Worked Substitutions in a 75-Residue Minibinder Against Alkaline Shock Protein

The target is alkaline shock protein from unclassified Candidatus Arthromitus, possibly one domain of it.

Target sequence: MNNSIGIVKISDDVITVIAGIAASEVKGVYPLFNSNSGIDSFNKKNIAKGIKVNLSDNKTSIDISVAVEYGIKIPSVIRELQENVKTQVEMFTGVKMQEINVFVQKVISKSE

Starting binder sequence: QKFIFISKEGGRQYIYMEATEEQRKRWDKMKKQYKELKKEVEKAKKDGDAEKYRKLKLRLMMLEFILENFKIEPQ

The two are predicted to dock like this:
Amino acid sequence: MNNSIGIVKISDDVITVIAGIAASEVKGVYPLFNSNSGIDSFNKKNIAKGIKVNLSDNKTSIDISVAVEYGIKIPSVIRELQENVKTQVEMFTGVKMQEINVFVQKVISKSE
Amino acid sequence: QKFIFISKEGGRQYIYMEATEEQRKRWDKMKKQYKELKKEVEKAKKDGDAEKYRKLKLRLMMLEFILENFKIEPQ
């Protein structure tokens, strides 16, 4: 299998943005980035709130802090979040994340 | 998966991997997806579907960011 054509360089900012967007797609999950501004506030610093990408020779993991909607089935929603993040990072970058660690910071009543 | 190495440059972490034909195919697929998604965003806006427009627009901006920050460097 000799198919190398050079070297791909990927920043952790790319992984961070993918993870943040993937988390936001899960129903009942609220990322910590400011969603009040909607799409007008897209930038990597805002998306990166509550996300840490850990890269080392032997470990690739993402720590994601979120809020969740009151009344959801948290274990199943968290599993869905972990799978969506892992899948999309691999789909777009080819990087397989070994762990997706999710921290639920608060539970929100949907009153806005 | 095998990384060549991981470095810190200007306060960022970078992963360096072999660029393979699969990486090239992934890149080409993303470019095609981006073009199609632009059309879907415009359709959602024209249809007045605010929730669909918001979700598709966010994904479009994500793809733009990925495509701007993906590099293949010769050895």
């Amino acid at each position: 299998m000799n198919n190398s054509i050079g070297i791909v360089k990927i920043s952790d900012d790319v992984i961070t943005v993918i993870a943040g967007i993937a988390a936001s797609e899960v129903k009942g999950v609220y990322p910590l980035f400011n969603s009040n501004s909607g799409i007008d506030s897209f930038n990597k610093k805002n998306i990166a709130k509550g996300i840490k990408v850990n890269l080392s020779d032997n470990k690739t993991s993402i720590d994601i802090s979120v809020a969740v909607e009151y009344g959801i089935k948290i274990p199943s929603v968290i599993r869905e979040l972990q799978e969506n993040v892992k899948t999309q990072v691999e789909m777009f970058t080819g990087v397989k994340m070994q762990e997706i660690n999710v921290f639920v910071q608060k539970v929100i009543s949907k009153s806005e | 998966q095998k990384f060549i190495f991981i470095s810190k440059e200007g306060g960022r972490q970078y992963i360096y991997m072999e660029a393979t034909e699969e990486q090239r195919k992934r890149w080409d697929k993303m470019k095609k997806q981006y073009k199609e998604l632009k059309k879907e965003v415009e359709k959602a806006k024209k249809d007045g579907d605010a929730e669909k427009y918001r979700k598709l627009k966010l994904r479009l901006m994500m793809l733009e960011f990925i495509l701007e920050n993906f590099k293949i460097e010769p050895q």

Structures and outcomes alike are computed here; nothing has been measured, and every effect described is a prediction.

1. The first variant carries four mutations in the binder, M30F, I66L, E73D and P74L, and it scores below the reference, a term used throughout for the best design so far. M30 lies on helix 1 and packs on target F92, as F30 still does. I66, on helix 2, sits against target V14, I18 and F92, and L66 keeps all three. On strand 3, D73 retains the backbone H-bond to I7, while L74 gains packing on I5. Elsewhere, binder R26 loses its packing on F92. The contacts at the mutated positions are largely preserved, so they do not explain the drop, and no single mutation can be blamed. The starting design remains the reference.

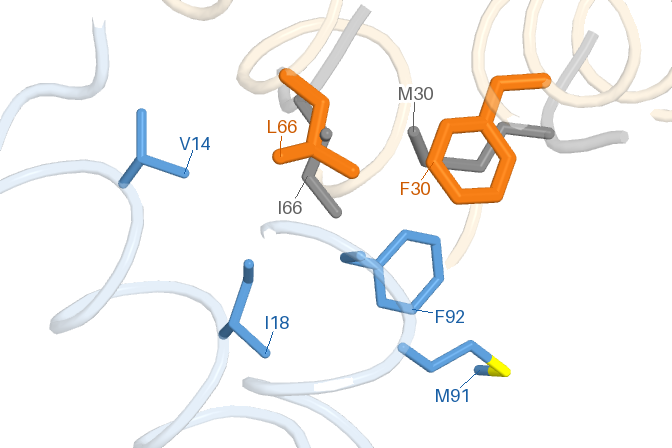
Close-up of I66L and M30F, with the old side chains gray, the new ones orange and the target's V14, I18, M91 and F92 blue. These views use one predicted model apiece and draw its polar contacts as dashes; the discussion ignores those that don't recur across predictions.

2. The next variant has one mutation, M61F, and it is superior to the reference by the score. Position 61 is on helix 2 of the binder, where M61 packs on target F42 alone. F61 packs on F42 and also on V17, N43 and I47. Nearby, binder R54 and K57 gain packing on F42, and R54 also reaches N36. A plausible reason is that the aromatic ring offers a broader nonpolar surface to this largely hydrophobic part of the target. Because the mutation is made alone, the gain belongs to it, including any effect it has on its neighbors. M61F is carried forward.

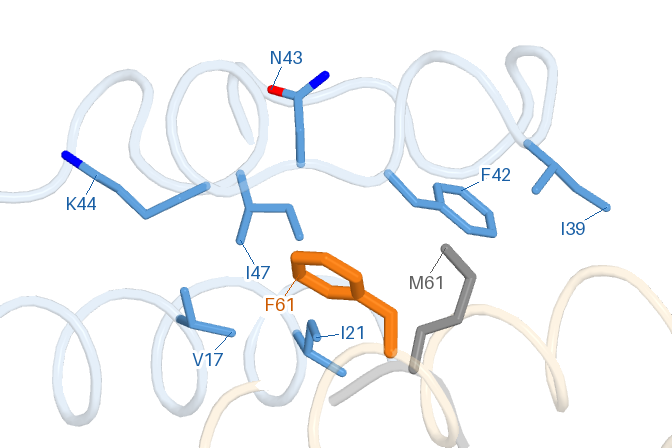
Close-up of M61F with the target's V17, I21, I39, F42, N43, K44 and I47.

3. Y16R, L58I, I72T and E73D are combined in this variant, which is predicted to bind more weakly than the reference. On strand 2, Y16 packs on target I7 and K9; R16 keeps both contacts but brings a positive charge close to the positive K9. On helix 2, L58 packs on I21, F33 and F42, and I58 loses F33. T72 touches the target only lightly, as I72 did, and D73 keeps its backbone H-bond to I7. Repulsion between R16 and K9 may contribute, but the four mutations are not separated, so the loss cannot be assigned. The reference still carries only M61F.

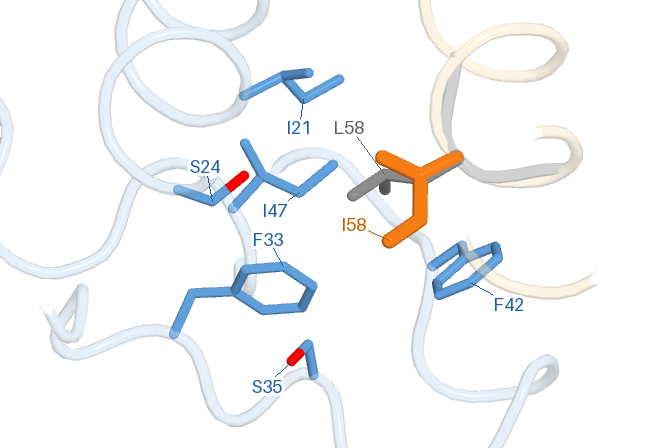
Close-up of L58I with the target's I21, S24, F33, S35, F42 and I47.

4. Here F5R and Q23S are introduced together, and the variant scores above the reference. F5 is on strand 1 of the binder and has no steady contact with the target; neither does R5. Q23, at the start of helix 1, packs on target V8, whereas the shorter S23 only grazes it. Elsewhere, binder E9 forms a salt bridge with target K9, and Q13 loses a side-chain H-bond to the backbone of V53. Direct contacts at the two mutated positions therefore do not account for the improvement. The new salt bridge pairs opposite charges and may help, but this is an inference, and the pair of mutations shares the credit. Both are carried forward.

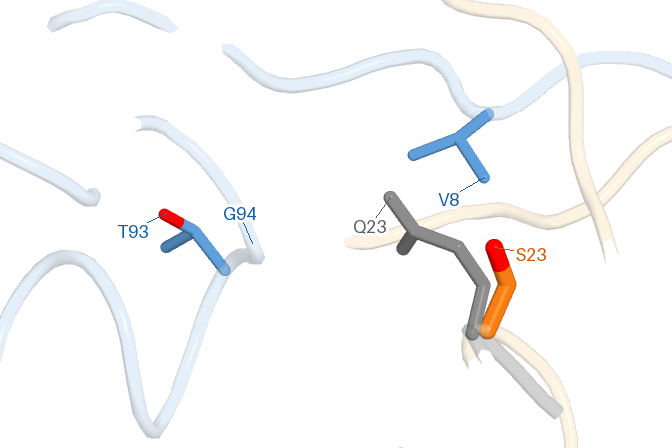
Close-up of Q23S with the target's V8, T93 and G94.

5. With Y16E and F61Y, the variant scores level with the reference. E16 still packs on target I7 and K9 from strand 2. On helix 2, Y61 keeps the packing on F42, N43 and I47 but loses V17, while gaining a side-chain H-bond to the backbone of K44. One reading is that the added polar contact offsets the lost nonpolar one. Since two positions change at once, opposing effects could also be hidden in the level result. Neither mutation is kept, so Y16 and F61 stay.

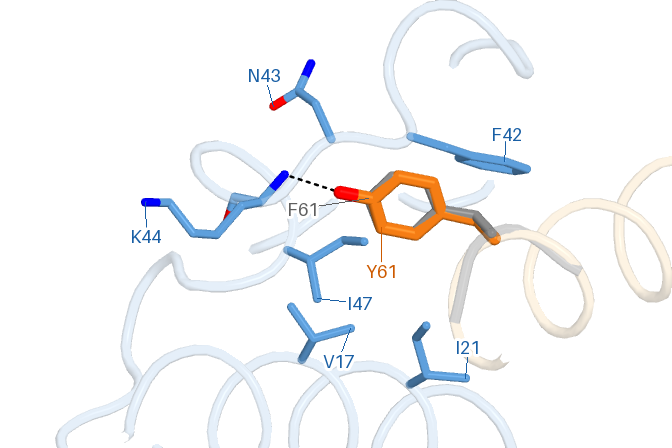
Close-up of F61Y with the target's V17, I21, F42, N43, K44 and I47.

6. Q13H and N69W make up this variant, and its score is essentially that of the reference. Q13 sits on strand 2, where its backbone H-bonds to target D12 and its side chain packs on D12 and L55. H13 keeps the backbone H-bond and the packing on D12 but gives up L55. N69, at the end of helix 2, lies at the margin of K9, I10, S11 and V14, and W69 makes equally slight contact despite its size. The backbone H-bond does not depend on which of these side chains is present, which may be why position 13 tolerates the change. The reference is unchanged.

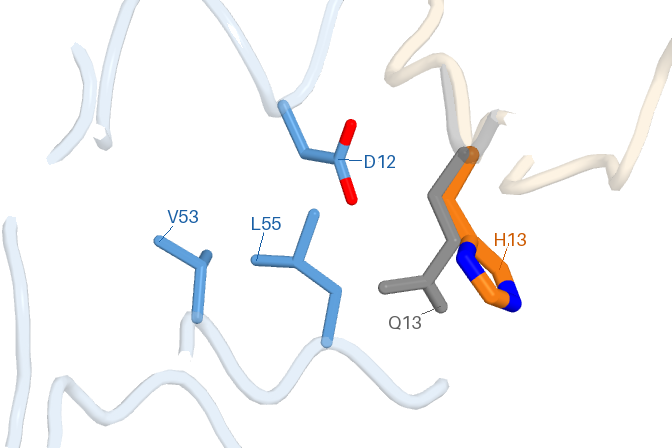
Close-up of Q13H with the target's D12, V53 and L55.

7. I15L, tested alone, gives a variant about equal to the reference. I15 is on strand 2 of the binder; its backbone H-bonds to target I10 and its side chain packs on L55. L15 keeps the H-bond but packs on V95 instead. Some contacts shift elsewhere: Q75 gains G6, I66 loses V14 and F70 loses T93. Both side chains are nonpolar and alike in size, so exchanging one hydrophobic neighbor for another plausibly costs little. I15 is retained.

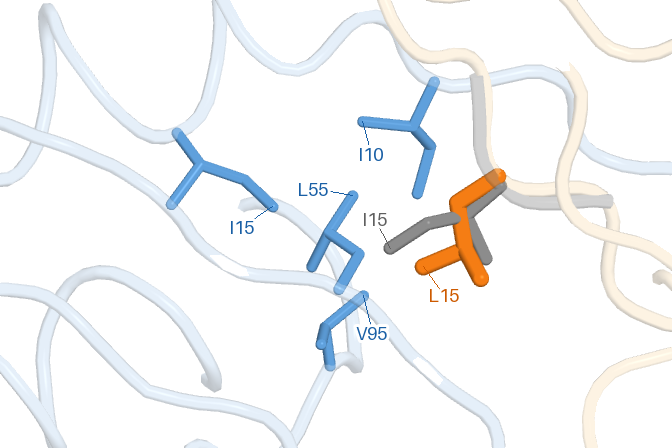
Close-up of I15L with the target's I10, I15, L55 and V95.

8. The single mutation Q13N returns to strand 2, and the variant neither gains nor loses appreciably by the score. N13 keeps the backbone H-bond to target D12 and the packing on D12. Its shorter side chain no longer packs on L55, but it adds an H-bond to D12. The likely explanation is a trade, with a polar contact gained for a small packing contact lost. The reference keeps Q13.

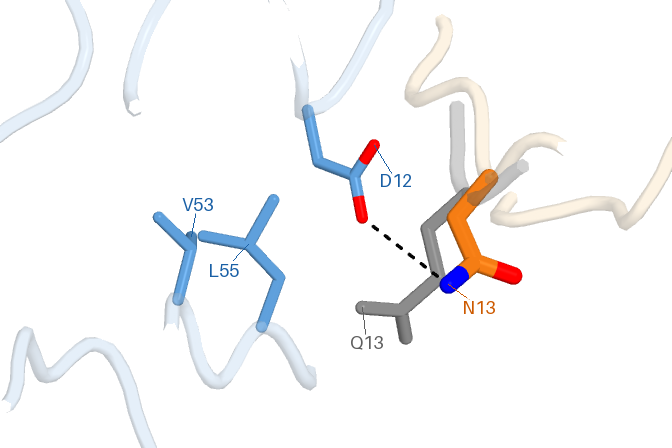
Close-up of Q13N with the target's D12, V53 and L55.

9. E18W is made alone, and the variant is predicted to bind about as tightly as the reference. E18, near the end of strand 2, packs on target S4 and H-bonds to it. W18 makes neither contact and packs on I7 instead. A polar interaction is thus exchanged for a nonpolar one, and the two may roughly balance. A large aromatic residue is tolerated here, then, but brings no clear benefit. E18 stays in the reference.

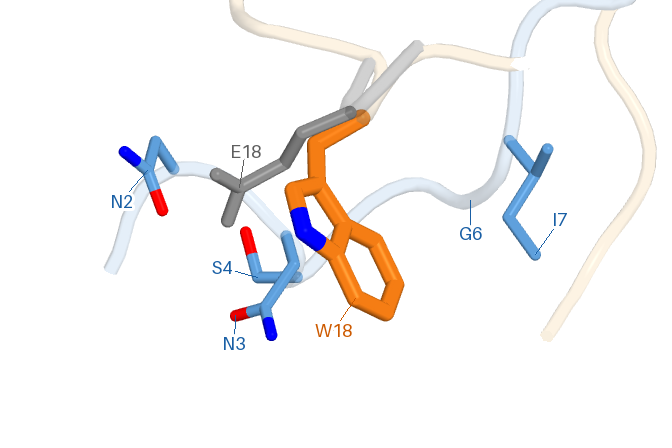
Close-up of E18W with the target's N2, N3, S4, G6 and I7.

10. This variant joins M30I on helix 1 to Y53E on helix 2, and it is on a par with the reference. I30 packs on target F92 just as M30 does. Y53 packs on I39, while E53 has no steady contact with the target, as might be expected when a charged side chain replaces an aromatic one beside a nonpolar residue. The level score suggests that the I39 contact contributes little, although M30I could be masking a cost. M30 and Y53 are both retained.

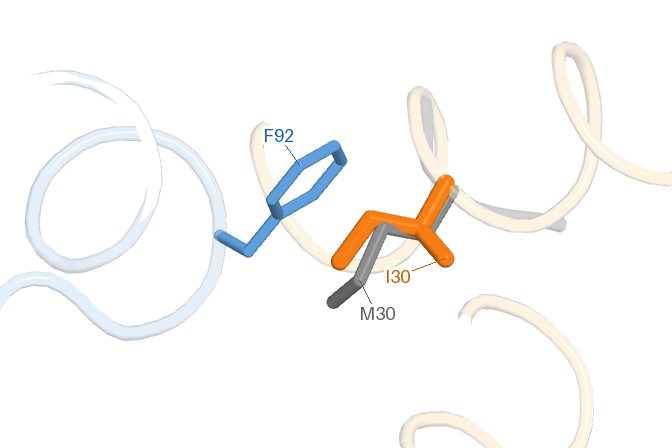
Close-up of M30I with the target's F92.

11. I4V and I66M are combined, and the variant is inferior to the reference by the score. On strand 1, V4 touches target I7 as lightly as I4 does. On helix 2, M66 packs on V14, I18 and F92, the same three residues that I66 contacts. The one loss is elsewhere, where binder I6 no longer packs on L55. The flexible M66 may fill this nonpolar site less well than the branched I66, but the contact pattern does not show it, and I4V is not excluded as a cause. Neither mutation is carried forward.

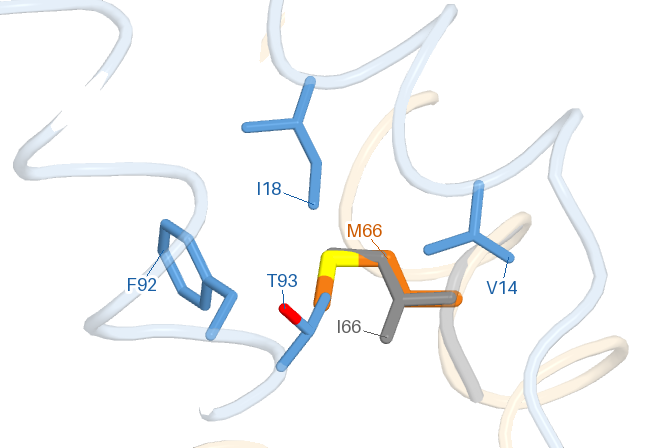
Close-up of I66M with the target's V14, I18, F92 and T93.

12. Q1M, E18I, T20E and L58I enter together, and the variant scores below the reference. Q1, in the N-terminal loop, packs on target V95 and K96 and H-bonds to the backbone of K96; M1 packs on G94 and V95 and has no such H-bond. I18 still packs on S4 but loses the H-bond of E18. E20, like T20, hardly touches N3 and I5. I58 again gives up F33 while keeping I21 and F42, and binder R54 loses its contacts with S35 and N36. The lost polar contacts may explain part of the decline, as nonpolar M1 and I18 cannot replace side-chain H-bonds. The share of each mutation is unknown, and the reference stands.

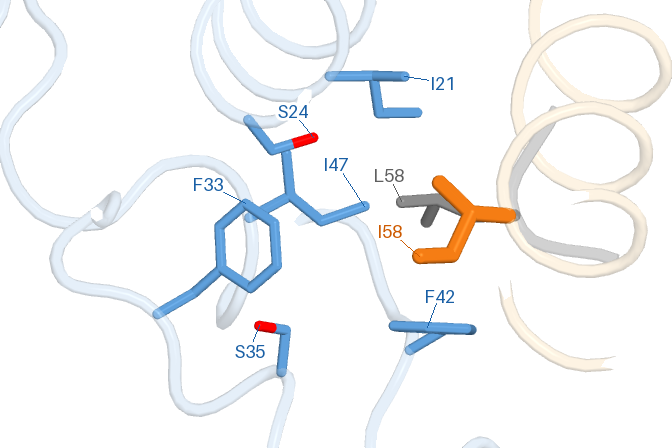
Close-up of L58I with the target's I21, S24, F33, S35, F42 and I47.

13. I6R, Y14N, F70M and E73I form a variant that scores much the same as the reference. On strand 1, I6 packs on target L55 and S56, whereas R6 H-bonds to the backbone of L55. On strand 2, N14 keeps K9 but loses S11. On strand 3, M70 packs on V8, I10 and T93 exactly as F70 does, and I73 keeps the backbone H-bond to I7 while adding packing on K9. Gains and losses may cancel, but the combination cannot show which mutations help or hurt. None is adopted.

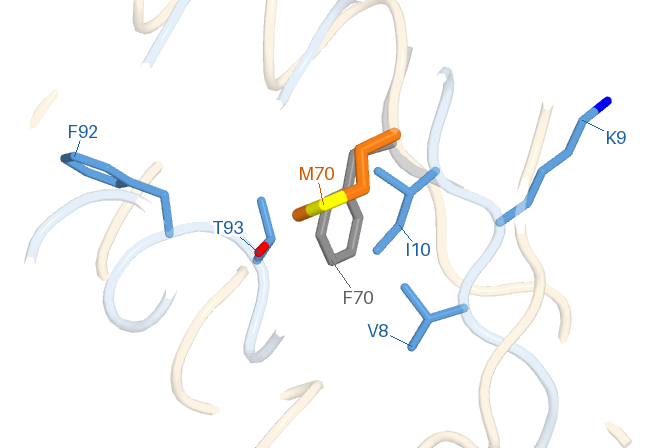
Close-up of F70M with the target's V8, K9, I10, F92 and T93.

14. In this variant Q13W, F70M, K71Y and E73I are made together, and it is predicted to bind more tightly than the reference. W13 keeps the backbone H-bond to target D12 and packs on D12, though not on L55. M70 preserves the contacts of F70 with V8, I10 and T93. Y71 and I73 keep their backbone H-bonds, to K9 and I7 respectively, and both now pack on K9; binder Y16 also gains an H-bond to K9. The extra packing along the K9 side chain is a plausible source of the gain. F70M and E73I appeared in the preceding variant without improvement, but their partners differed, so the credit remains shared. All four mutations are carried forward.

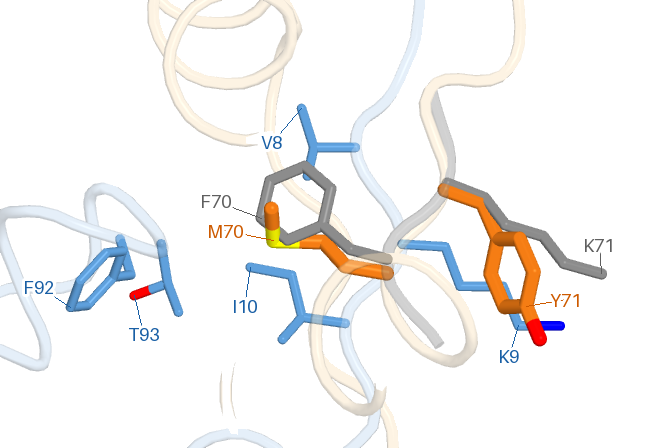
Close-up of F70M and K71Y with the target's V8, K9, I10, F92 and T93.

15. M70Q and Q75N yield a variant with no clear difference from the reference. On strand 3, Q70 keeps target I10 and T93, loses V8 and gains a side-chain H-bond to the backbone of F92. In the C-terminal loop, N75 keeps its backbone H-bond to I5 and its packing there, gives up packing on G6, and adds side-chain H-bonds to the backbone of S4 and G6. Binder R26 loses its H-bond to the backbone of M91. New polar contacts may compensate for what is lost. M70 and Q75 remain.

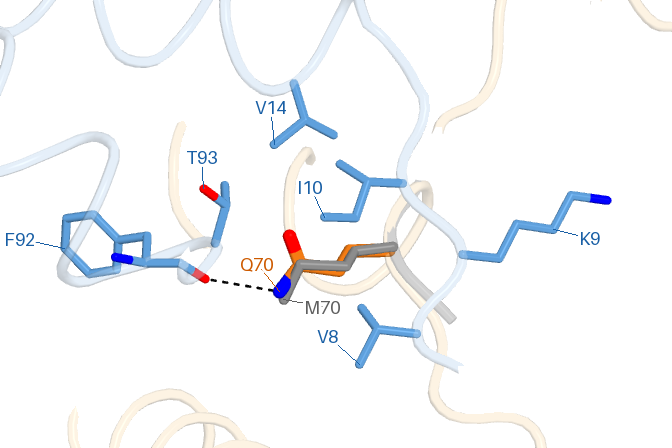
Close-up of M70Q with the target's V8, K9, I10, V14, F92 and T93.

16. I6L, made alone on strand 1, leaves the score about where it was. I6 packs on target L55, and L6 packs on both L55 and S56. The two side chains have the same nonpolar character and nearly the same bulk, which fits the small effect. The additional contact with S56 brings no visible advantage, and the reference keeps I6.

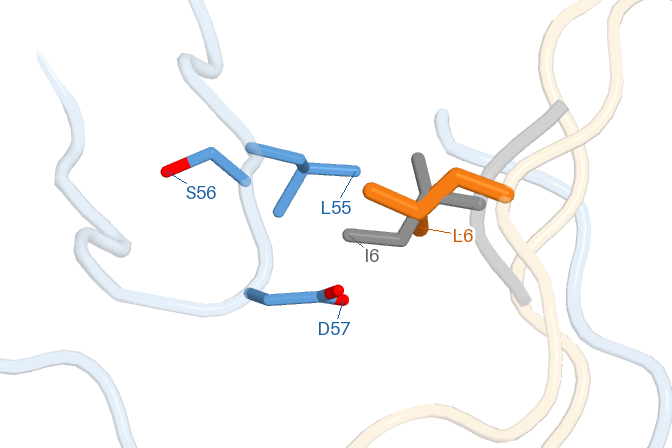
Close-up of I6L with the target's L55, S56 and D57.

17. I15V, also made alone, produces a variant that matches the reference. V15 keeps the backbone H-bond to target I10 and the packing on L55, and it adds packing on I10, while binder I6 loses its contact with L55. V is smaller than I but equally nonpolar, so a modest effect is reasonable. I15 stays, and the reference is still the design that gained Q13W, F70M, K71Y and E73I.

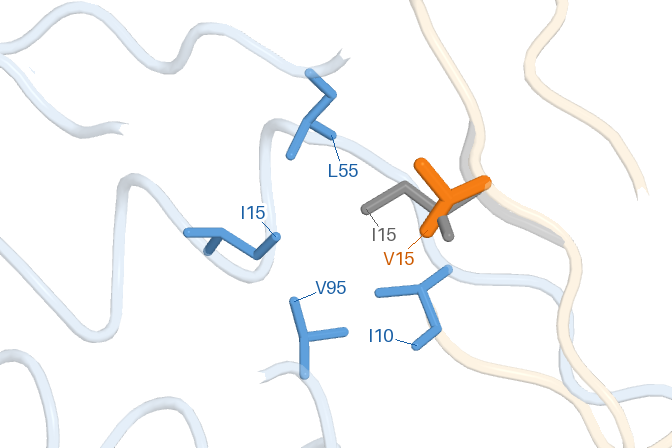
Close-up of I15V with the target's I10, I15, L55 and V95.

The best design overall carries M61F, F5R, Q23S, Q13W, F70M, K71Y and E73I, and it scores far above the starting design.

Final binder sequence: QKFIRISKEGGRWYIYMEATEESRKRWDKMKKQYKELKKEVEKAKKDGDAEKYRKLKLRLFMLEFILENMYIIPQ

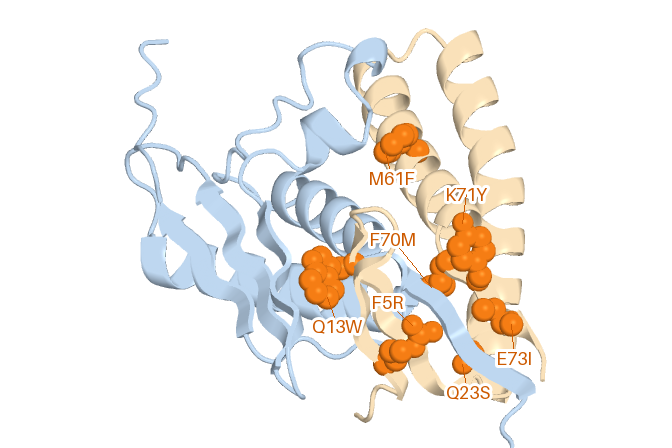
The whole final complex, with the target pale blue, the binder pale orange and the side chains that differ from the start shown as orange spheres.

What this target wants from a binder, so far as the predictions go, is a nonpolar helix face beside paired strands. On helix 2, they favor an aromatic residue at position 61, against target V17, F42, N43 and I47; F61 is the only helix 2 mutation with a gain of its own. I66 and L58 are best left alone: variants with L66, M66 or I58 all score lower, though always alongside other mutations.

On the strands, backbone H-bonds to target residues I5 through D12 persist through many side-chain changes. Position 15 needs a nonpolar residue, and I, L and V serve about equally. Position 13 accepts Q, H or N with little effect, while W13 appears only in a favorable combination. Near target K9, the predictions favor packing from Y71 and I73, and E9 offers a matching negative charge. A positive charge at position 16 is a reasonable thing to avoid, though R16 was tested only in company.

At the edges, Q1 and E18 supply polar contacts. Losing those of E18 to W18 costs nothing clear, but replacing both Q1 and E18 with nonpolar residues coincides with a decline. Counting contacts is not enough: F5R and Q23S together score better with little direct contact, and several variants keep their contacts yet score worse.